# Side-chain replacements in a nanobody designed against SufC

The target is the Fe-S cluster assembly ATPase SufC: MLSIKNLQASVGDKAILKGINLEVKAGEVHAIMGPNGSGKSTLSNVLAGRENTTVTGGSVTYQGKDLLALAVEERAREGVFLAFQYPVEIPGVGNVYLLKAALNAQRKHRGLPELDAMDFLALVKDKMKLMEMNESMLYRAVNEGFSGGEKKRNEILQMVVLEPSLAILDETDSGLDIDALKVVSHGVNSLRSPERAMILVTHYQRLLDYIKPDFVHVLSDGRIQRSGGPELALELEREGYAWVGDAKNAGVVAP

The starting binder is a 122-residue nanobody (VHH): QVQLVESGGGLVQAGGSLRLSCAASGLTDSLNFMGWFRQAPGKEREFVAAIDLDGIANYADSVKGRFTISRDNSKNTQYLQMNSLKPEDTAVYYCAAVRVLGGYPNLVVRYWGQGTQVTVSS

The site combines helical target residues, including Val72, Glu73 and the stretch from Tyr97 to Ala102, with a loop containing Ile90, Pro91 and Gly92. The nanobody meets it with all three complementarity-determining regions (CDRs) and part of its framework. Numbering is sequential along each chain, not by an antibody scheme.

Every structure and every effect on binding here comes from computation, not experiment. Each variant is built on and compared with the baseline, the best design so far. Residues belong to the binder unless marked as the target's.

## Variant 1

Problem: What follows from combining p.Asp29Gln in CDR1 with p.Gly102Asn and p.Tyr104Trp in CDR3?

Solution: Predicted affinity is much lower, and no reliable pose emerges. In the baseline, Asp29 has no stable contact, Gly102 grazes the target, and Tyr104 rests against target Val72, Ala76, Phe81 and Leu82. The larger CDR3 side chains may not fit, but their effects cannot be separated.

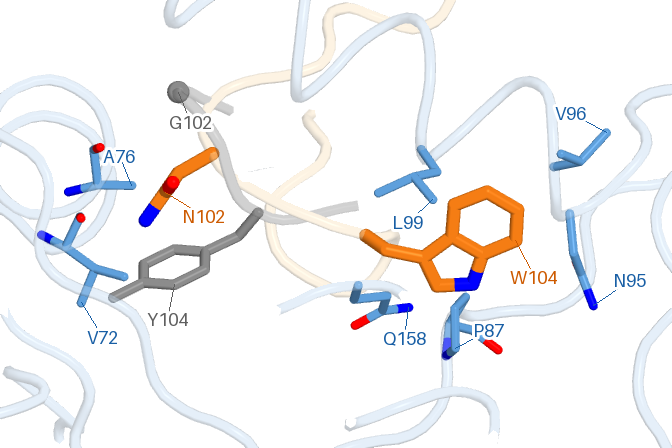
The replacements p.Tyr104Trp and p.Gly102Asn, overlaid on the baseline pose near target Val72, Ala76 and Leu99, with old side chains gray, new ones orange and target residues blue. In every panel, a dashed line is a polar contact in that particular model; only those that persist from model to model count as bonds in the text.

## Variant 2

Problem: How do p.Asp52Ser and p.Asp54Ser in CDR2 affect binding?

Solution: The pair is expected to reduce affinity. Both aspartates form salt bridges with target Lys100, which uncharged serine cannot do. The variant cannot be placed with confidence, suggesting that some negative charge here helps anchor the binder.

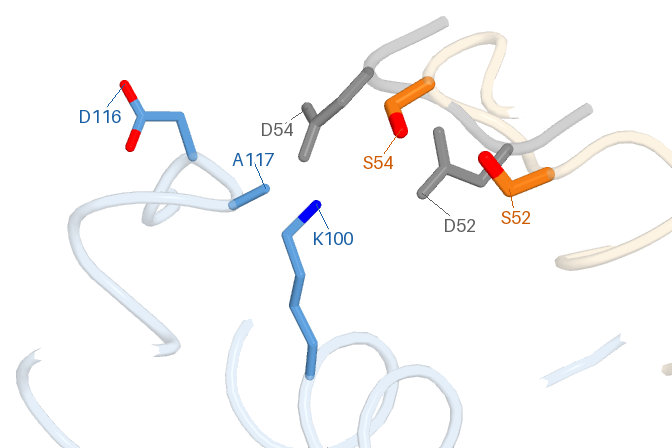
The replacements p.Asp52Ser and p.Asp54Ser near target Lys100.

## Variant 3

Problem: What does p.Gly102Ala do in CDR3?

Solution: It is expected to enhance affinity and is carried forward. Where glycine only brushes the surface, alanine packs against target Arg77, Ala105 and Gln106, so its methyl group probably fills a small gap. Hydrogen bonds also appear between the backbones of Gly103 and target Ala102, and between Asn106 and target Gln158, although Leu107 leaves target Val72.

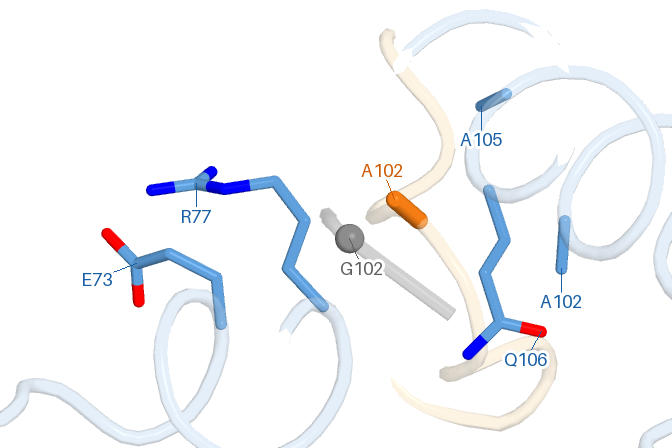
The replacement p.Gly102Ala beside target Arg77, Ala105 and Gln106.

## Variant 4

Problem: How does the binder fare with p.Asp52Thr in CDR2 and p.Tyr104Ala in CDR3?

Solution: Predicted binding is improved, and both replacements join the baseline. Asp52 has already lost its steady contact, and threonine adds none. Tyr104 packs against target Val72, Ala76, Leu82 and Phe84, whereas alanine just skims target Ala76 and Ala102. The contacts do not explain the gain, and neither replacement can be credited alone.

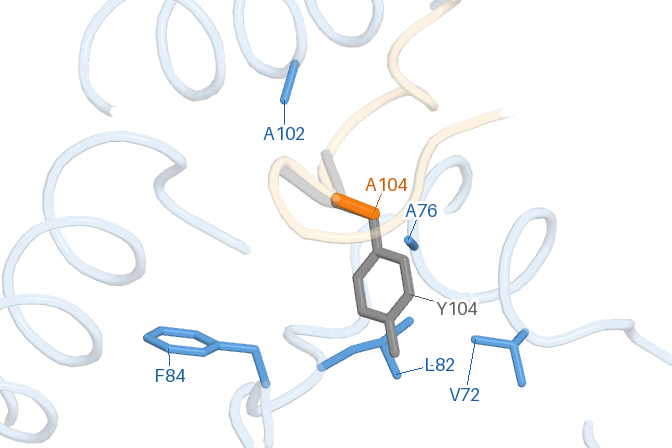
The replacement p.Tyr104Ala near target Val72, Ala76, Leu82 and Phe84.

## Variant 5

Problem: What is the effect of p.Pro105Trp in CDR3?

Solution: It is predicted to be strongly deleterious. Proline sits against target Leu98, Leu99, Ala102, Gln158 and Leu162. Tryptophan reaches target Pro87, Asn95 and Asn154 and hydrogen-bonds to target Gln158, but loses target Ala102 and Leu162. In this pose, the large ring may suit the hydrophobic patch less well than compact proline.

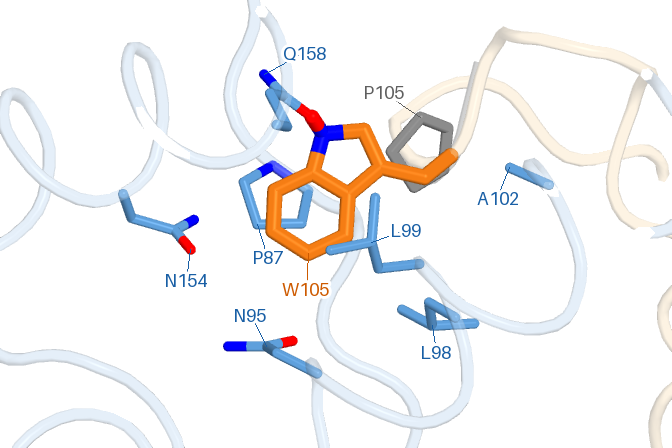
The replacement p.Pro105Trp among target Leu98, Leu99, Asn154 and Gln158.

## Variant 6

Problem: What happens when p.Phe33Val in CDR1 accompanies p.Gly103Met and p.Val108Met in CDR3?

Solution: Predicted binding is greatly reduced, with no dependable pose. In the baseline, Phe33 covers target Val93, Tyr97 and Leu98, Gly103 makes its backbone hydrogen bond, and Val108 meets target Val88 and Ile90. Losing the aromatic ring is a plausible cause, but is not tested alone.

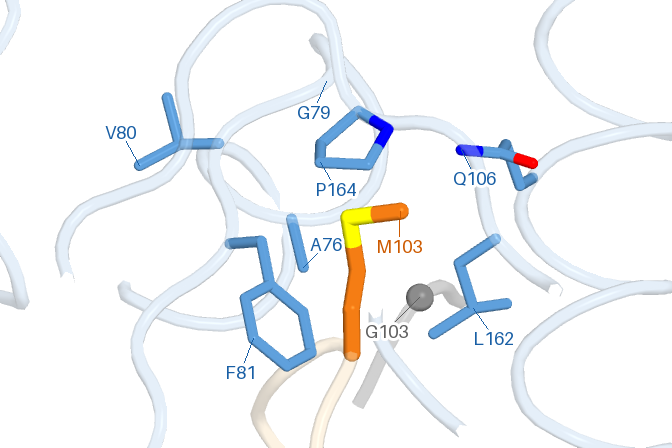
The replacement p.Gly103Met near target Ala76, Phe81 and Leu162.

## Variant 7

Problem: What do the adjacent CDR3 replacements p.Ala102Phe, p.Gly103Val and p.Ala104Trp do?

Solution: Together they are expected to hurt badly, and the pose becomes uncertain. The small baseline residues lie close to the target's helices, with Ala102 against target Arg77, Ala105 and Gln106. Enlarging all three at once probably crowds the loop.

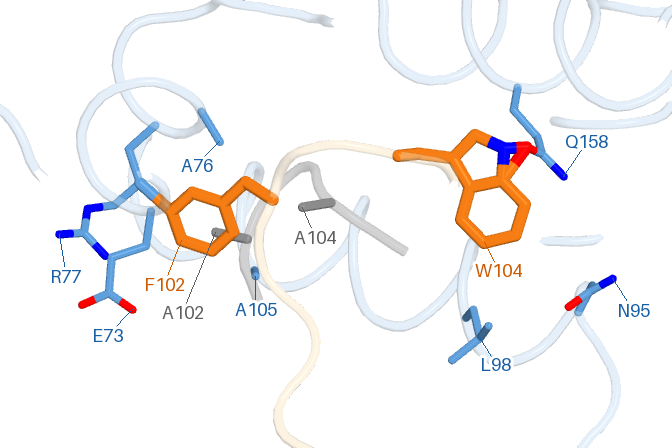
The replacements p.Ala102Phe and p.Ala104Trp near target Arg77, Leu98 and Gln158.

## Variant 8

Problem: What does p.Asp29Gln do on its own?

Solution: It is predicted to be neutral and is not kept. Asp29 now has a salt bridge with target Lys108, which glutamine trades for a glancing contact with target Glu73. The bridge evidently contributes little, perhaps because water competes for its charges.

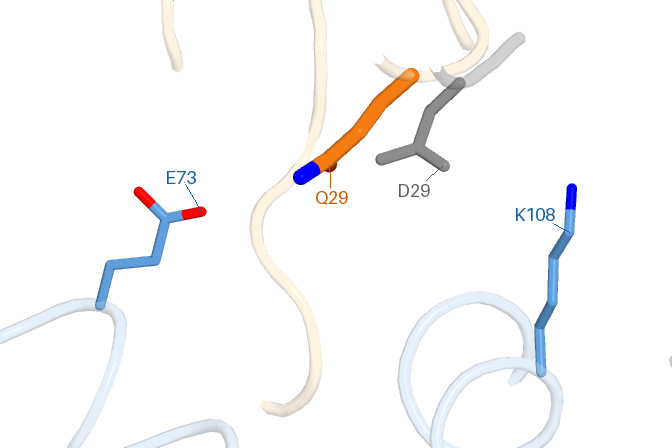
The replacement p.Asp29Gln with target Glu73 and Lys108.

## Variant 9

Problem: What results from p.Leu53Asp in CDR2 with p.Gly103Met and p.Val109Tyr in CDR3?

Solution: Predicted affinity is higher, and all three enter the baseline. Position 53 has no stable contact before or after. Met103 trades glycine's backbone hydrogen bond for packing against target Leu98, Leu99, Ala102, Gln158 and Leu162, the patch previously held by Pro105. Unlike valine, Tyr109 engages the target, packing against its Ile90 and Pro91 and hydrogen-bonding to the latter's backbone.

The pose shifts, bringing Pro105 to target Arg50 and Ala50 to target Gly92. Methionine and tyrosine plausibly both contribute. Met103 also appears in variant 6, so the accompanying replacements seem to matter.

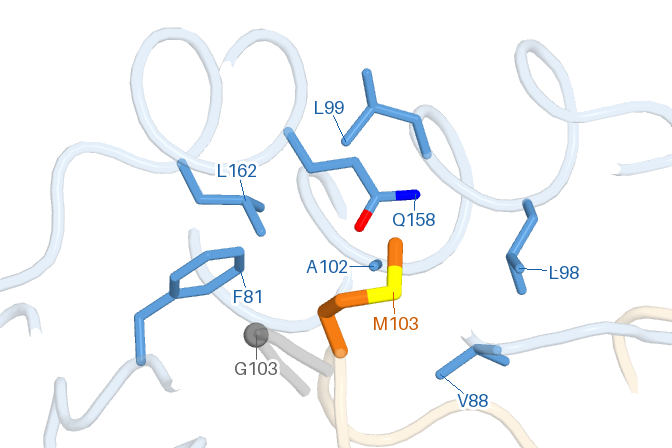
The replacement p.Gly103Met among target Leu98, Leu99, Ala102, Gln158 and Leu162.

## Variant 10

Problem: How do p.Val98Phe and p.Leu101Phe in CDR3 change binding?

Solution: Predicted binding is reduced. Both original residues touch the target only lightly. Phe98 packs against target Ile90 and Val93, and Phe101 against target Glu73 and Arg77. The added contact does not explain the loss, though a nonpolar ring may sit poorly among charged side chains.

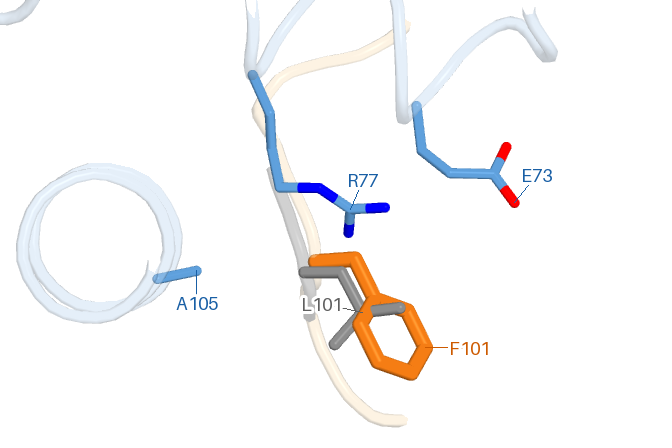
The replacement p.Leu101Phe near target Glu73 and Arg77.

## Variant 11

Problem: What does p.Pro105Trp do in the present baseline?

Solution: Predicted binding is essentially unchanged, so proline stays. Both residues pack against target Arg50 and Val72, and tryptophan adds target Gly49 and a hydrogen bond to the backbone of target Ala48. Position 105 has moved since variant 5, and its new surroundings apparently have room for the ring.

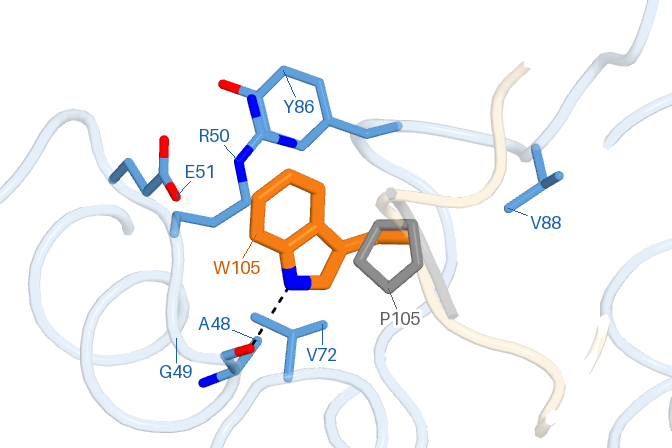
The replacement p.Pro105Trp beside target Ala48, Gly49, Arg50 and Val72.

## Variant 12

Problem: How does p.Asn106Arg in CDR3 fare?

Solution: It is expected to hurt. Asparagine packs against target Val72 and hydrogen-bonds to target Glu73. Arginine loses both and only grazes target Glu51, forming no salt bridge despite the nearby acids. Fit seems to matter more here than charge.

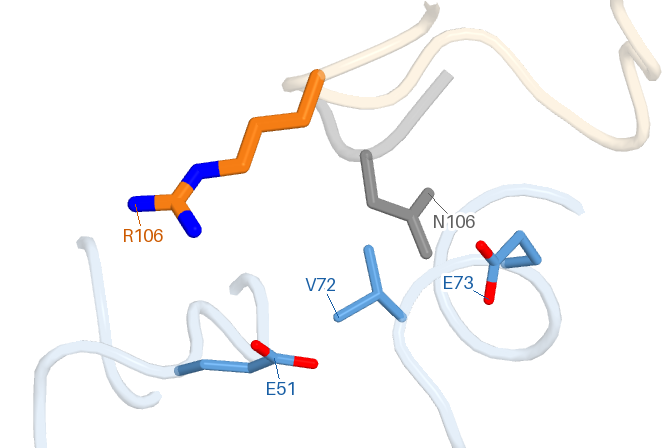
The replacement p.Asn106Arg near target Glu51, Val72 and Glu73.

## Variant 13

Problem: What follows from p.Val98Glu, p.Val108Met and p.Tyr109Ser in CDR3?

Solution: Predicted affinity falls sharply. Glu98, like valine, just reaches target Ile90, while Met108 packs against target Val88. Ser109 loses tyrosine's hold on target Ile90 and Pro91. The pose shifts, and Asn32 and Phe33 leave target Ala101. Losing tyrosine and placing a charge beside a hydrophobic residue may both cost something.

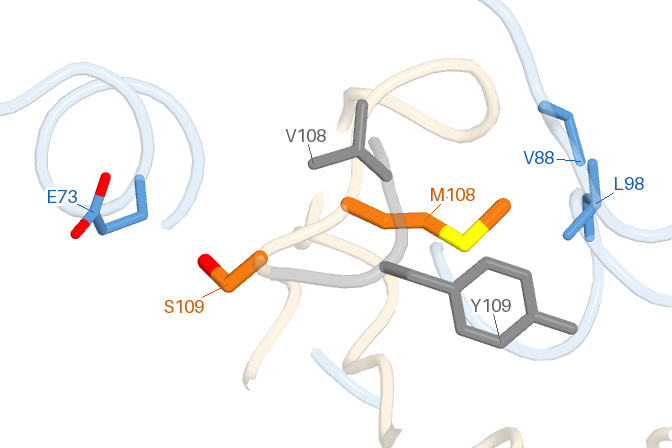
The replacements p.Tyr109Ser and p.Val108Met near target Glu73, Val88 and Leu98, with the old binder overlaid on the new pose.

## Variant 14

Problem: What is the effect of p.Leu107Phe in CDR3?

Solution: It is expected to reduce affinity greatly. Leucine packs against target Val88, whereas phenylalanine meets target Ile90 and Leu98. Ala102 also loses target Arg77, and Asn106 loses target Val72, suggesting that the rigid ring displaces neighbouring parts of the loop.

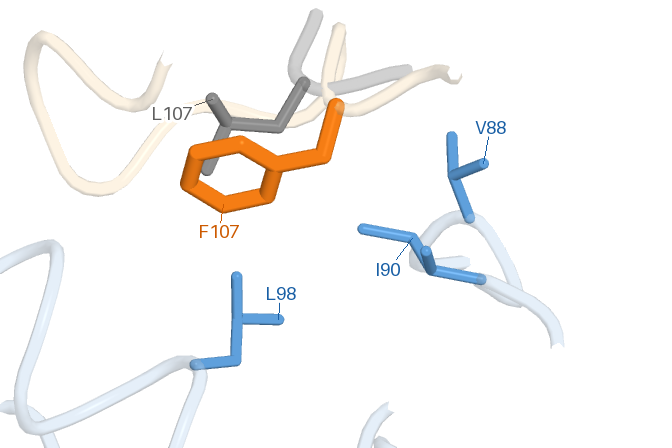
The replacement p.Leu107Phe with target Val88, Ile90 and Leu98.

## Variant 15

Problem: What do p.Val100Tyr and p.Val108Tyr in CDR3 do together?

Solution: They are predicted to be highly deleterious, leaving no trustworthy pose. Val100 fits against target Ala101 and Ala102, while Val108 lightly touches target Ile90. Tyrosine may be too large for the close approach to that helix, though either replacement could be responsible.

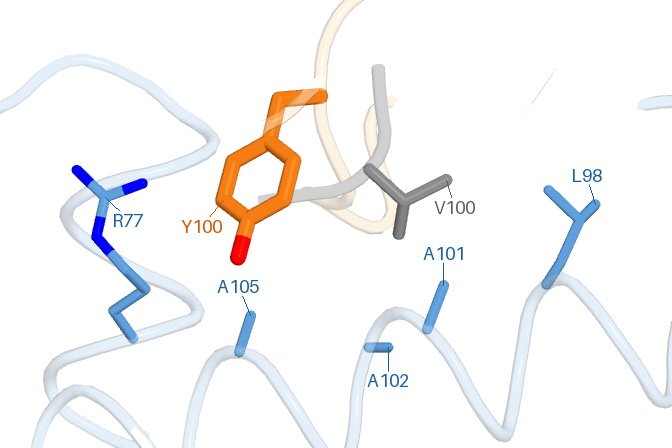
The replacement p.Val100Tyr near target Leu98, Ala101 and Ala102.

## Variant 16

Problem: How does p.Tyr109Thr affect binding?

Solution: Predicted affinity is lower. Threonine keeps neither the packing against target Ile90 and Pro91 nor the backbone hydrogen bond. The pose shifts, and Ala50 and Ile56 lose target Gly92 and Tyr97, respectively. This single replacement supports a role for Tyr109 in the gain of variant 9: a hydroxyl on a short side chain apparently cannot substitute.

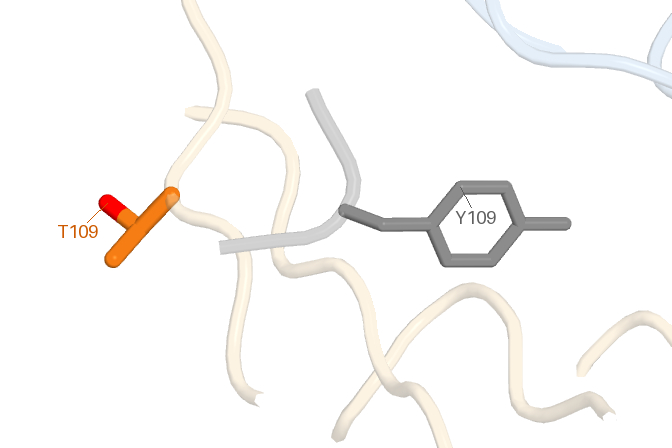
The replacement p.Tyr109Thr, with the old binder overlaid on the new pose and no target residue near enough to draw.

## Variant 17

Problem: What does p.Asn106His do?

Solution: Predicted binding is reduced. Like arginine, histidine gives up the contacts with target Val72 and Glu73 and only brushes target Glu51. Ala102 also leaves target Ala76 and Arg77. Both substitutes are larger than asparagine, suggesting that its compact amide suits this spot.

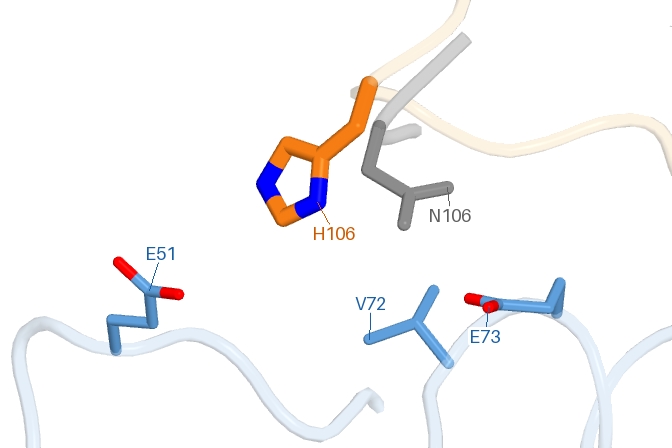
The replacement p.Asn106His near target Glu51, Val72 and Glu73.

## The resulting design

The best design overall is variant 9: QVQLVESGGGLVQAGGSLRLSCAASGLTDSLNFMGWFRQAPGKEREFVAAITDDGIANYADSVKGRFTISRDNSKNTQYLQMNSLKPEDTAVYYCAAVRVLAMAPNLVYRYWGQGTQVTVSS

It carries p.Asp52Thr, p.Leu53Asp, p.Gly102Ala, p.Gly103Met, p.Tyr104Ala and p.Val109Tyr. Its predicted affinity is far higher than that of the starting binder, and its interface is modelled with confidence.

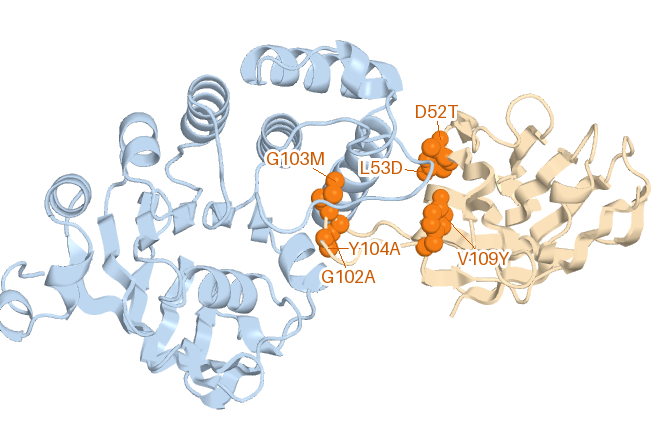
The whole final complex, with the target pale blue, the binder pale orange and side chains that differ from the start as orange spheres.

## What the predictions favor against SufC

The predictions favor hydrophobic coverage of the target's helices. Flexible Met103 occupies the patch around target Leu98, Leu99 and Leu162, aromatic Phe33 covers target Tyr97 and Leu98, and compact Val100, Ala102 and Ala104 lie close to the helical surfaces.

At the target's loop, they favor tyrosine at 109, with the reach to pack against target Ile90 and Pro91 and hydrogen-bond to the backbone. Leu107 suits target Val88, while Phe37, Phe47 and Asn58 meet target Pro91 and Gly92. The polar anchors are an acid at 54 facing target Lys100 and a small amide at 106 facing target Glu73. Positions 29 and, in the final pose, 105 tolerate the replacements tried.

The changes to avoid are phenylalanine at 107, arginine or histidine at 106, a short side chain at 109, and removal of both CDR2 acids together. Adding several aromatic rings to CDR3 at once is also disfavored, even when they make new contacts.